Study questions on a nanobody against a phage baseplate plug family protein

The target is a phage baseplate plug family protein from Arcobacteraceae, and the sequence shown may be one domain of it: MIKIPIEADPNQSFPVPFENDLIYISLKYKFSGWYMDIKYGDKARNGIRLCSRVLLLKGLNLPFEIIIDDKGLELDPFSLNCFSDGLFDFNIFEREDMEDIRGYDVR
The binder is a nanobody, and its starting sequence is: QVQLVESGGGLVQPGGSLRLSCAASGFTSSINGMAWFRQAPGKEREGVSWLLVSSDGTTYVDSVKDRFTISRHNANNTVYLQMNMLKPEDTAIYYCAAISGNYYSTREDYFDYWGQGTQVTVSS
Every structure and every binding effect described here was computed, and none has been measured in a laboratory.

Counting residues straight along the chain shown, position 52 of the binder falls in its second CDR loop, CDR2. What should happen with alanine in place of Leu52?

The replacement is predicted to impair binding, so the starting design remains the parent sequence. There, the binder's Leu52 rests against Ile2 and Pro17 of the target, two nonpolar residues. With alanine, the model does not settle on a reliable placement, so no new contacts can be read. A likely reason is size: alanine is nonpolar too, but offers much less surface to cover Ile2 and Pro17.

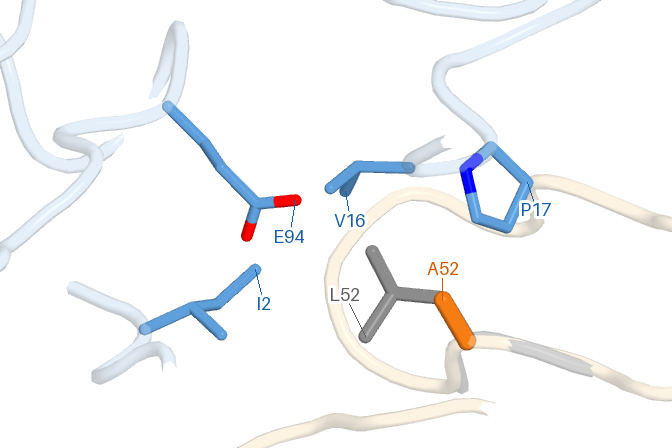
Close-up of alanine in place of Leu52, laid onto the earlier design's pose, with the old side chain gray, the new one orange and the target's Ile2, Val16, Pro17 and Glu94 blue. Dashes in these pictures mark polar contacts in a single prediction; the text goes by what most predictions agree on, which may be fewer bonds.

Position 109 lies in the third CDR loop, CDR3. How does a candidate with serine in place of Asp109 compare with the parent sequence?

It is expected to be a stronger binder, and serine at 109 is carried forward. The contacts do not explain why, since neither the aspartate nor the serine holds any lasting contact with the target. Charge may play a part. The replacement removes a negative charge from the binder, and the target's site includes the acidic residues Glu7, Glu19 and Glu94. That is only a possibility, because no direct contact supports it.

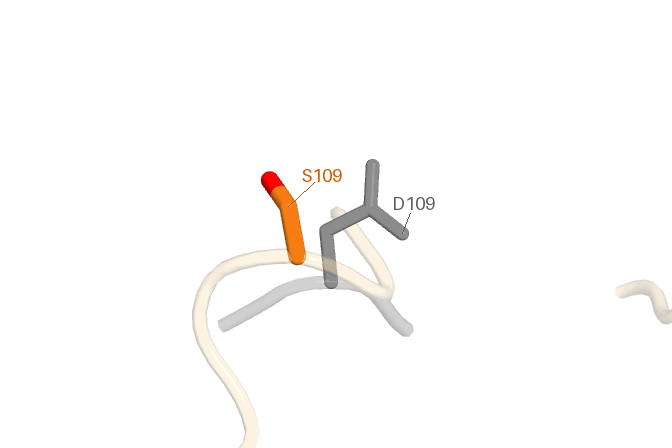
Close-up of serine in place of Asp109, where no target residue is close enough to be drawn.

Tyr104 is also in CDR3. What follows from methionine in place of Tyr104?

This candidate is expected to be a far weaker binder, and the parent sequence is kept. In the parent, the binder's Tyr104 lies against the target's Ile4, Val16 and Pro17, while its backbone shares a hydrogen bond with the backbone of Lys3. The model gives no dependable position for the methionine. Methionine is nonpolar and fairly large, so greasiness alone does not seem to be enough here; the loss of the aromatic ring may be what matters.

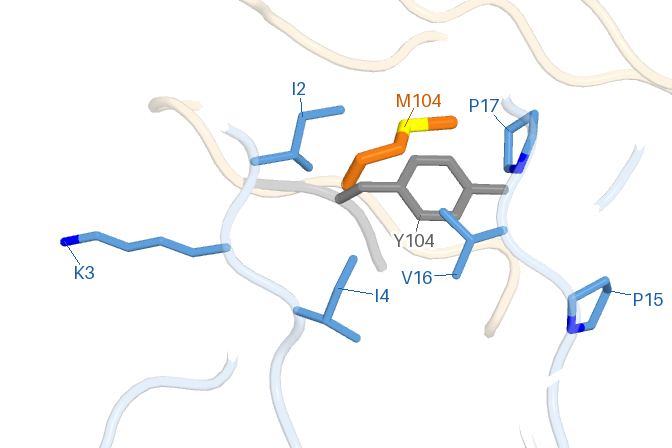
Close-up of methionine in place of Tyr104, with the target's Ile2, Lys3, Ile4, Pro15, Val16 and Pro17 drawn.

One residue further along CDR3 is Ser105. Would isoleucine in place of Ser105 help or hurt?

It is predicted to impair binding severely, and the replacement is dropped. The parent's Ser105 is a small side chain sitting against Pro5 of the target. Isoleucine might be expected to suit a proline neighbor, being nonpolar, yet its placement cannot be modelled with confidence. Perhaps there is too little room for a larger, branched side chain at this point.

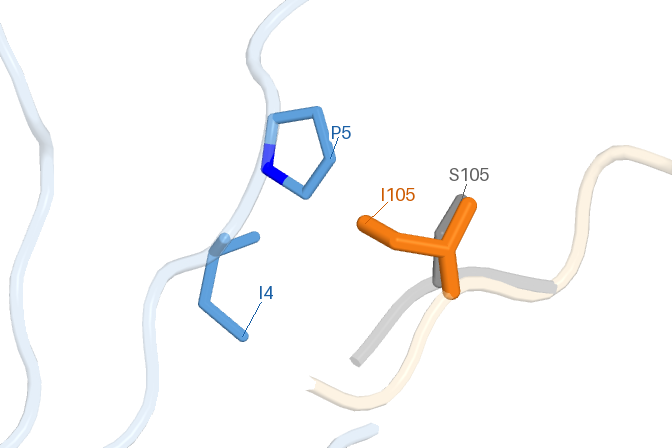
Close-up of isoleucine in place of Ser105, laid onto the earlier design's pose, with the target's Pro5 and Ile4 drawn.

What if the same position receives a different residue, proline in place of Ser105?

Again the candidate is expected to be a much weaker binder than the parent sequence, which stays unchanged. The contact at stake is the same one, between the binder's Ser105 and the target's Pro5, and again the new side chain has no trustworthy modelled position. Proline is bulkier than serine and lacks its hydroxyl group, as isoleucine does, so either difference could be behind the result.

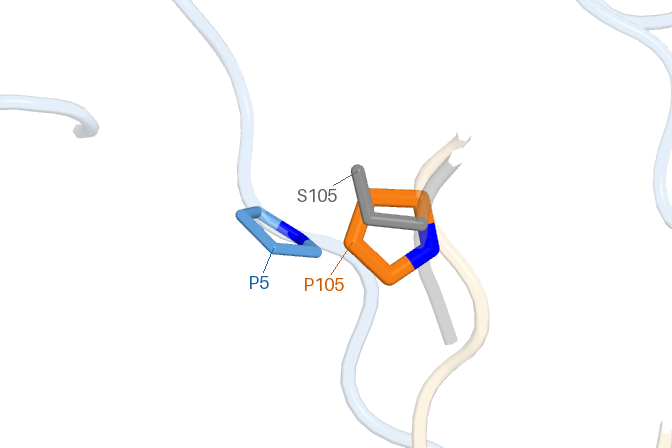
Close-up of proline in place of Ser105, laid onto the earlier design's pose, with the target's Pro5 drawn.

Near the start of the CDR3 contact region is Asn102. What does proline in place of Asn102 do?

Binding is predicted to be strongly impaired, and Asn102 is retained. In the parent sequence this residue works through its backbone, which forms a hydrogen bond with the backbone of the target's Lys3. No reliable pose emerges for the proline. Because proline has no backbone N–H and makes the chain stiffer, it probably suits a position that relies on backbone pairing poorly.

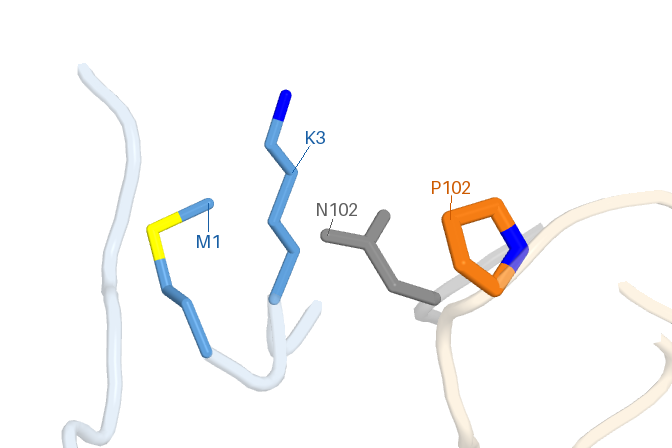
Close-up of proline in place of Asn102, laid onto the earlier design's pose, with the target's Met1 and Lys3 drawn.

Return to position 104, now with a charged side chain. How does aspartate in place of Tyr104 fare?

The candidate is expected to bind far more weakly, so the tyrosine remains. The parent's Tyr104 covers Ile4, Val16 and Pro17 of the target, as well as pairing with Lys3 through its backbone. The model cannot place the aspartate with confidence. A small, negatively charged side chain is a poor match for three nonpolar neighbors, which probably accounts for much of the predicted loss.

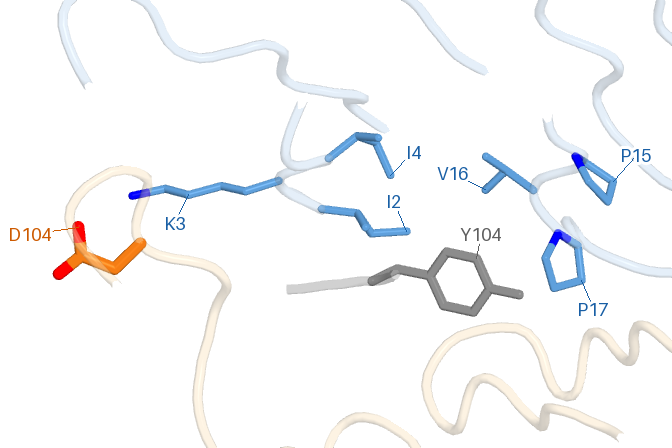
Close-up of aspartate in place of Tyr104, laid onto the earlier design's pose, with the target's Ile2, Lys3, Ile4, Pro15, Val16 and Pro17 drawn.

Histidine keeps an aromatic ring. Is histidine in place of Tyr104 a closer substitute?

It too is predicted to impair binding by a wide margin, and the parent sequence carries on. The contacts at risk are those with Ile4, Val16 and Pro17, plus the backbone hydrogen bond with Lys3; none can be confirmed for the histidine, whose position stays uncertain. Histidine's ring is smaller and more polar than tyrosine's, so a ring by itself may not cover this nonpolar patch well enough.

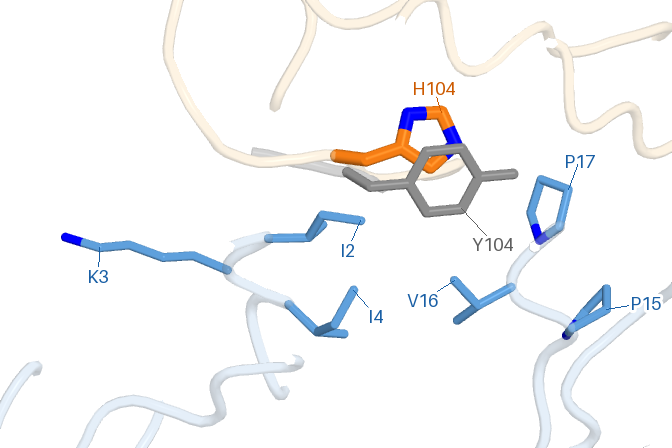
Close-up of histidine in place of Tyr104, laid onto the earlier design's pose, with the target's Ile2, Lys3, Ile4, Pro15, Val16 and Pro17 drawn.

Back in CDR2, position 52 can also be made larger. What is the effect of phenylalanine in place of Leu52?

The replacement yields what is expected to be a far weaker binder, and Leu52 is kept. In the current parent the leucine rests on the target's Pro17. Phenylalanine is also nonpolar, but the model finds no convincing place for it. Its larger, flat ring may simply not fit where leucine does.

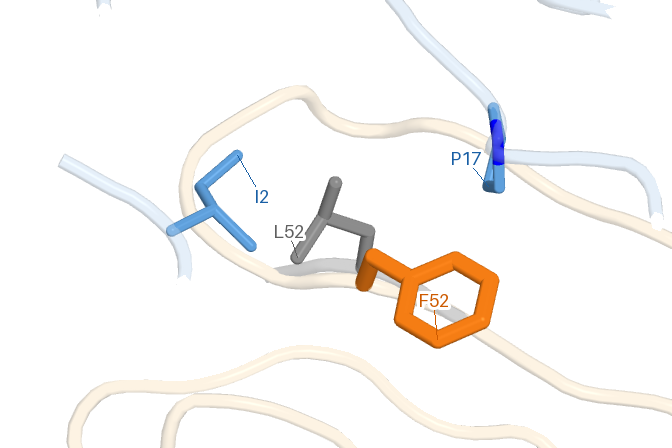
Close-up of phenylalanine in place of Leu52, laid onto the earlier design's pose, with the target's Ile2 and Pro17 drawn.

Gly57 sits further along CDR2 and has no side chain. What happens with leucine in place of Gly57?

Binding is predicted to be greatly impaired, so the glycine stays. In the parent sequence Gly57 only grazes Pro17 and Glu19 of the target. The leucine has no dependable modelled position. The likeliest problem is bulk: a glycine this close to the target leaves little obvious space for a large side chain.

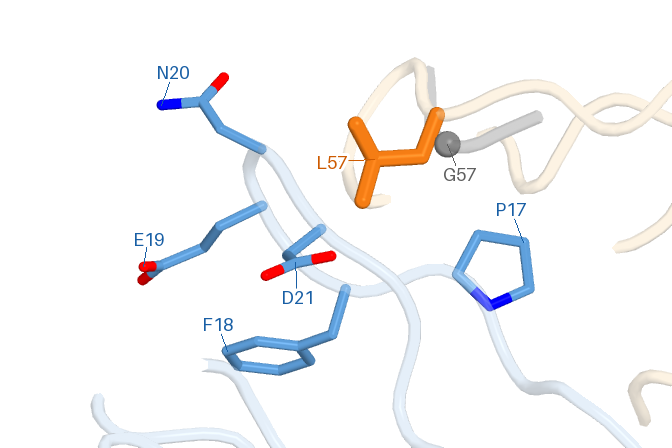
Close-up of leucine in place of Gly57, with the target's Pro17, Phe18, Glu19, Asn20 and Asp21 drawn.

Ser55 is another CDR2 residue. What should be expected of glycine in place of Ser55?

A far weaker binder is expected, and the parent sequence is unchanged. The parent's Ser55 makes only slight contact with the target's Pro17, Phe18 and Glu19, so the lost contacts look too small to explain such a large drop. Nor can the glycine's own contacts be judged, as its pose is unreliable. Glycine has no side chain and makes the backbone more flexible, which may unsettle the loop.

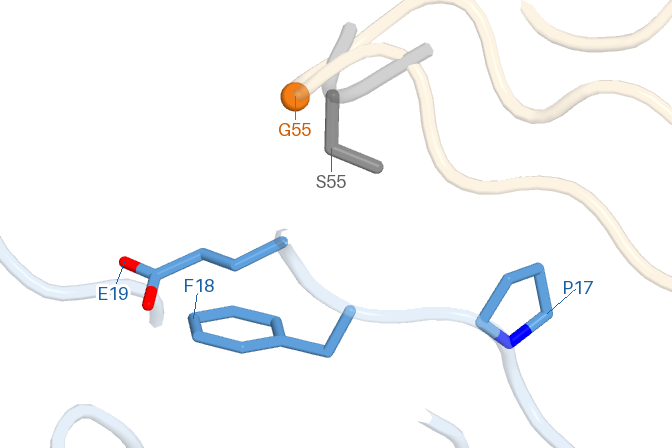
Close-up of glycine in place of Ser55, with the target's Pro17, Phe18 and Glu19 drawn.

The target's Glu19 is negatively charged and lies near Gly57. Does a positive charge work there, with arginine in place of Gly57?

The candidate is predicted to bind much more weakly, and Gly57 is retained. The glycine's light touch on Pro17 and Glu19 is replaced by a side chain that the model cannot position reliably. Opposite charges could in principle attract, but no such pairing is confirmed. As with leucine, the size of the new side chain is a reasonable suspect.

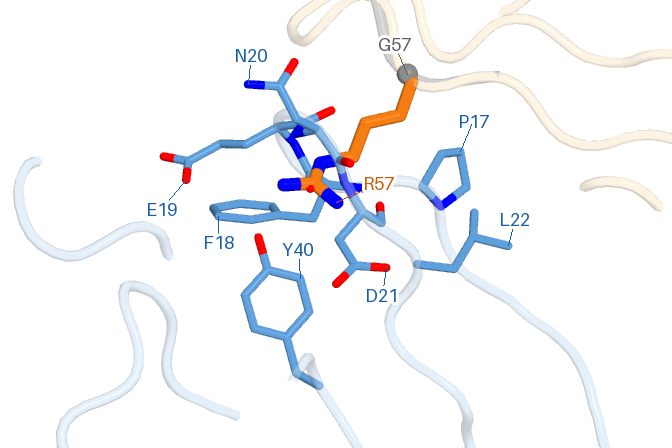
Close-up of arginine in place of Gly57, laid onto the earlier design's pose, with the target's Pro17, Phe18, Glu19, Asn20, Asp21, Leu22 and Tyr40 drawn.

Next to it in CDR2 is Asp56. How does glycine in place of Asp56 change the prediction?

It is predicted to improve binding, and the glycine joins serine at 109 in the parent sequence. Neither Asp56 nor its replacement has a lasting contact with the target, so the contacts leave the gain unexplained. As at position 109, a negative charge is removed from the binder, which might ease repulsion from the acidic residues at the target's site. Added flexibility from the glycine is another possibility.

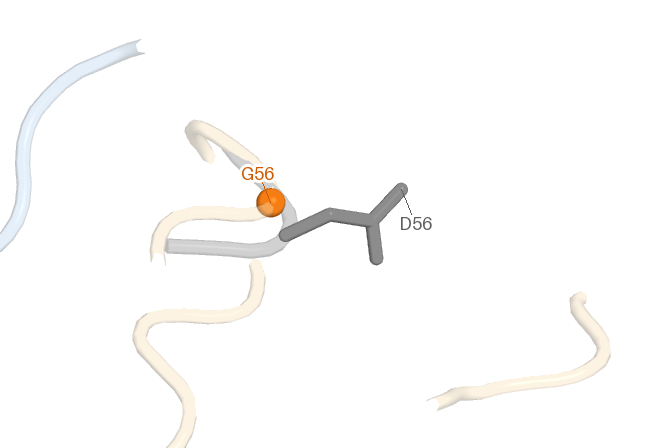
Close-up of glycine in place of Asp56, where no target residue is close enough to be drawn.

With the parent updated, position 55 can be tried again. What does proline in place of Ser55 bring?

The candidate is expected to be a weaker binder, and Ser55 remains. The contacts alone would suggest otherwise. The parent's serine only brushes Pro17, Phe18, Glu19 and Glu94 of the target, whereas the proline sits firmly against Ile2, Phe18 and Glu94, and the neighboring Gly56 gains a backbone hydrogen bond with Glu19. These gains do not explain the predicted loss; the stiffness of proline may carry a cost that a contact list does not show.

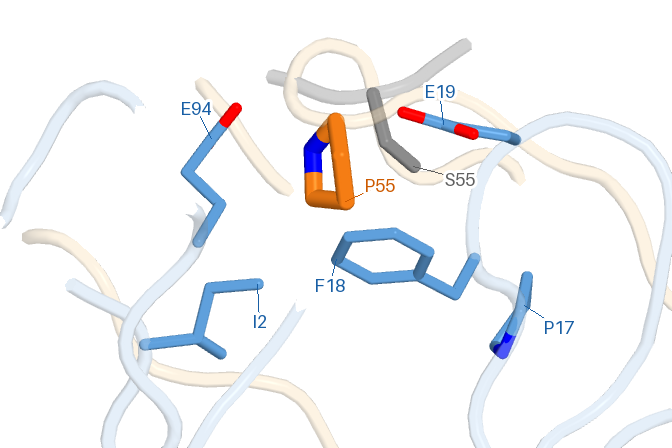
Close-up of proline in place of Ser55, with the target's Ile2, Pro17, Phe18, Glu19 and Glu94 drawn.

Ser54 is the residue just before. What is the result of glycine in place of Ser54?

Binding is predicted to be heavily impaired, and the serine is kept. In the parent, Ser54 forms a hydrogen bond to the target's Glu94. The glycine makes no lasting contact with the target at all. Losing the serine's hydroxyl group, and with it this hydrogen bond, is the probable reason.

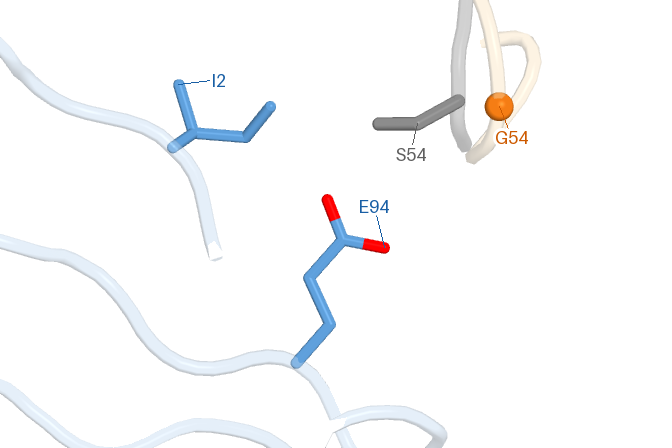
Close-up of glycine in place of Ser54, with the target's Ile2 and Glu94 drawn.

Does a small side chain without a hydroxyl do any better, with alanine in place of Ser54?

This replacement, too, is expected to make a far weaker binder, so the parent sequence holds. The hydrogen bond from Ser54 to Glu94 disappears, and the alanine instead rests against the target's Ile2. That new nonpolar contact evidently does not make up for the loss in the prediction, which again points to the polar link with Glu94 as the likely key.

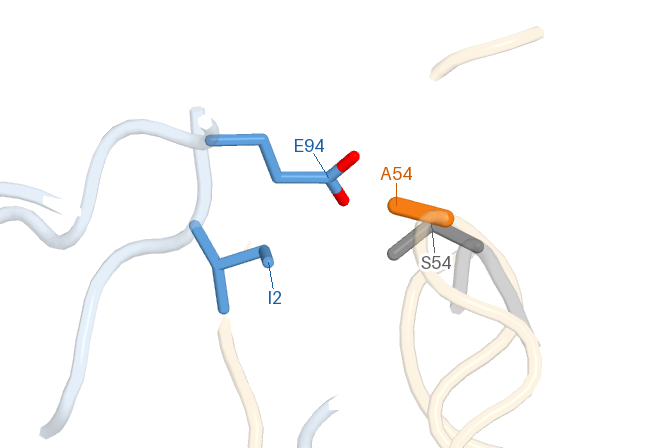
Close-up of alanine in place of Ser54, with the target's Ile2 and Glu94 drawn.

The parent sequence now differs from the starting design at two positions. In this setting, what does alanine in place of Leu52 do?

It is predicted to impair binding strongly, a larger drop than the same replacement showed in the starting design. Leu52 stays. In this parent the leucine lies against Ile2 of the target, and the alanine has no position the model can vouch for. The smaller side chain probably covers too little of the nonpolar surface, though the contacts do not show why the penalty is greater here.

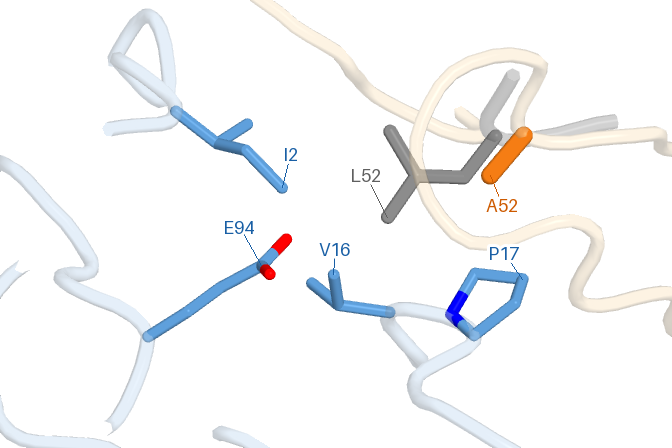
Close-up of alanine in place of Leu52 in the updated parent, with the target's Ile2, Val16, Pro17 and Glu94 drawn.

Position 55 has been tested with glycine and with proline. What about alanine in place of Ser55?

The candidate is expected to be a far stronger binder, and alanine at 55 is carried forward. The parent's Ser55 only skims Pro17, Phe18, Glu19 and Glu94. The alanine settles against the target's Phe18, and its backbone forms hydrogen bonds with the backbone of Glu19 and to Glu94. A small nonpolar side chain plausibly suits the aromatic Phe18 better than a polar serine does, without the looseness of glycine or the rigidity of proline.

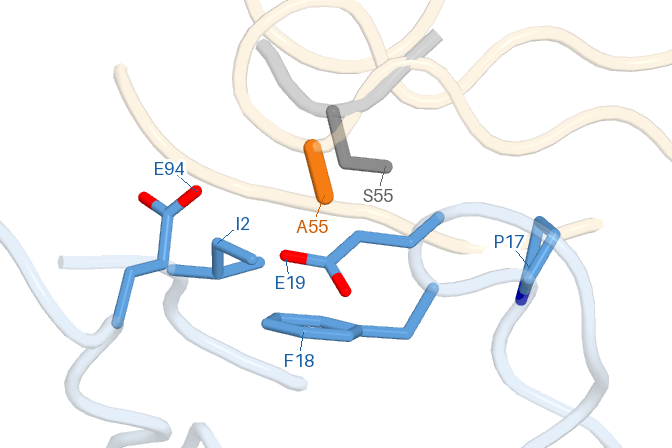
Close-up of alanine in place of Ser55, with the target's Ile2, Pro17, Phe18, Glu19 and Glu94 drawn.

Thr58 lies towards the end of CDR2. Can a large aromatic side chain find more to hold, with tryptophan in place of Thr58?

The prediction is that binding is severely impaired, and Thr58 is kept. Threonine makes only marginal contact with the target's Pro17 and Leu22, and tryptophan makes the same marginal contact. The contacts therefore do not account for the drop. The much greater bulk of tryptophan may disturb its surroundings, but nothing in the contacts confirms this.

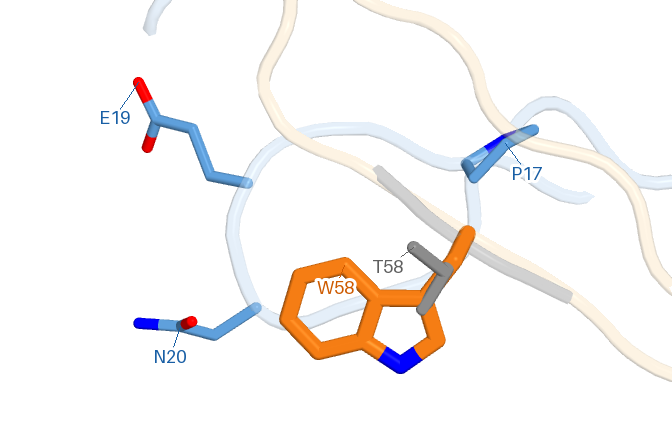
Close-up of tryptophan in place of Thr58, with the target's Pro17, Glu19 and Asn20 drawn.

The best design overall therefore carries three replacements: glycine in place of Asp56, alanine in place of Ser55 and serine in place of Asp109. It is predicted to bind far more strongly than the starting design.

The sequence of the best design is: QVQLVESGGGLVQPGGSLRLSCAASGFTSSINGMAWFRQAPGKEREGVSWLLVSAGGTTYVDSVKDRFTISRHNANNTVYLQMNMLKPEDTAIYYCAAISGNYYSTRESYFDYWGQGTQVTVSS

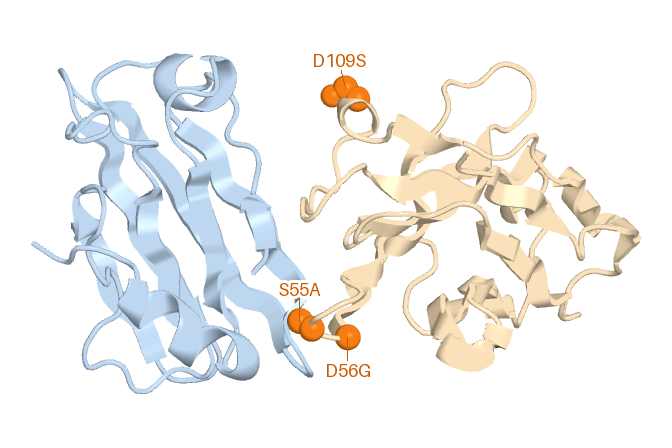
The whole final complex, with the target pale blue, the binder pale orange and the side chains that differ from the start shown as orange spheres.

What, then, does this target want from a binder? The predictions favor a CDR3 that pairs with the target's Lys3 through the backbone at Asn102 and Tyr104. At 104 they also favor tyrosine itself, whose side chain covers Ile4, Val16 and Pro17; methionine, aspartate and histidine all fare far worse. At 105 a small serine beside Pro5 is preferred to isoleucine or proline, and proline is also best avoided at 102.

In CDR2, the predictions favor a mid-sized nonpolar leucine at 52, against Ile2 and Pro17, since both a smaller and a larger nonpolar side chain lose. Position 54 calls for serine and its hydrogen bond to Glu94. Position 55 favors alanine, which rests against Phe18, over serine, glycine or proline. Large side chains are best kept away from 57, where leucine and arginine both fail to help, and tryptophan is a poor choice at 58.

Removing aspartate at 56 and at 109 is predicted to help, perhaps because the site has several acidic residues, but no contact proves that reason. Tyr103, Arg107 and Tyr110 also touch the target in the final model, around Lys3, Pro5 and Glu7. No replacement was tried at these three, so how much each one matters remains an open question.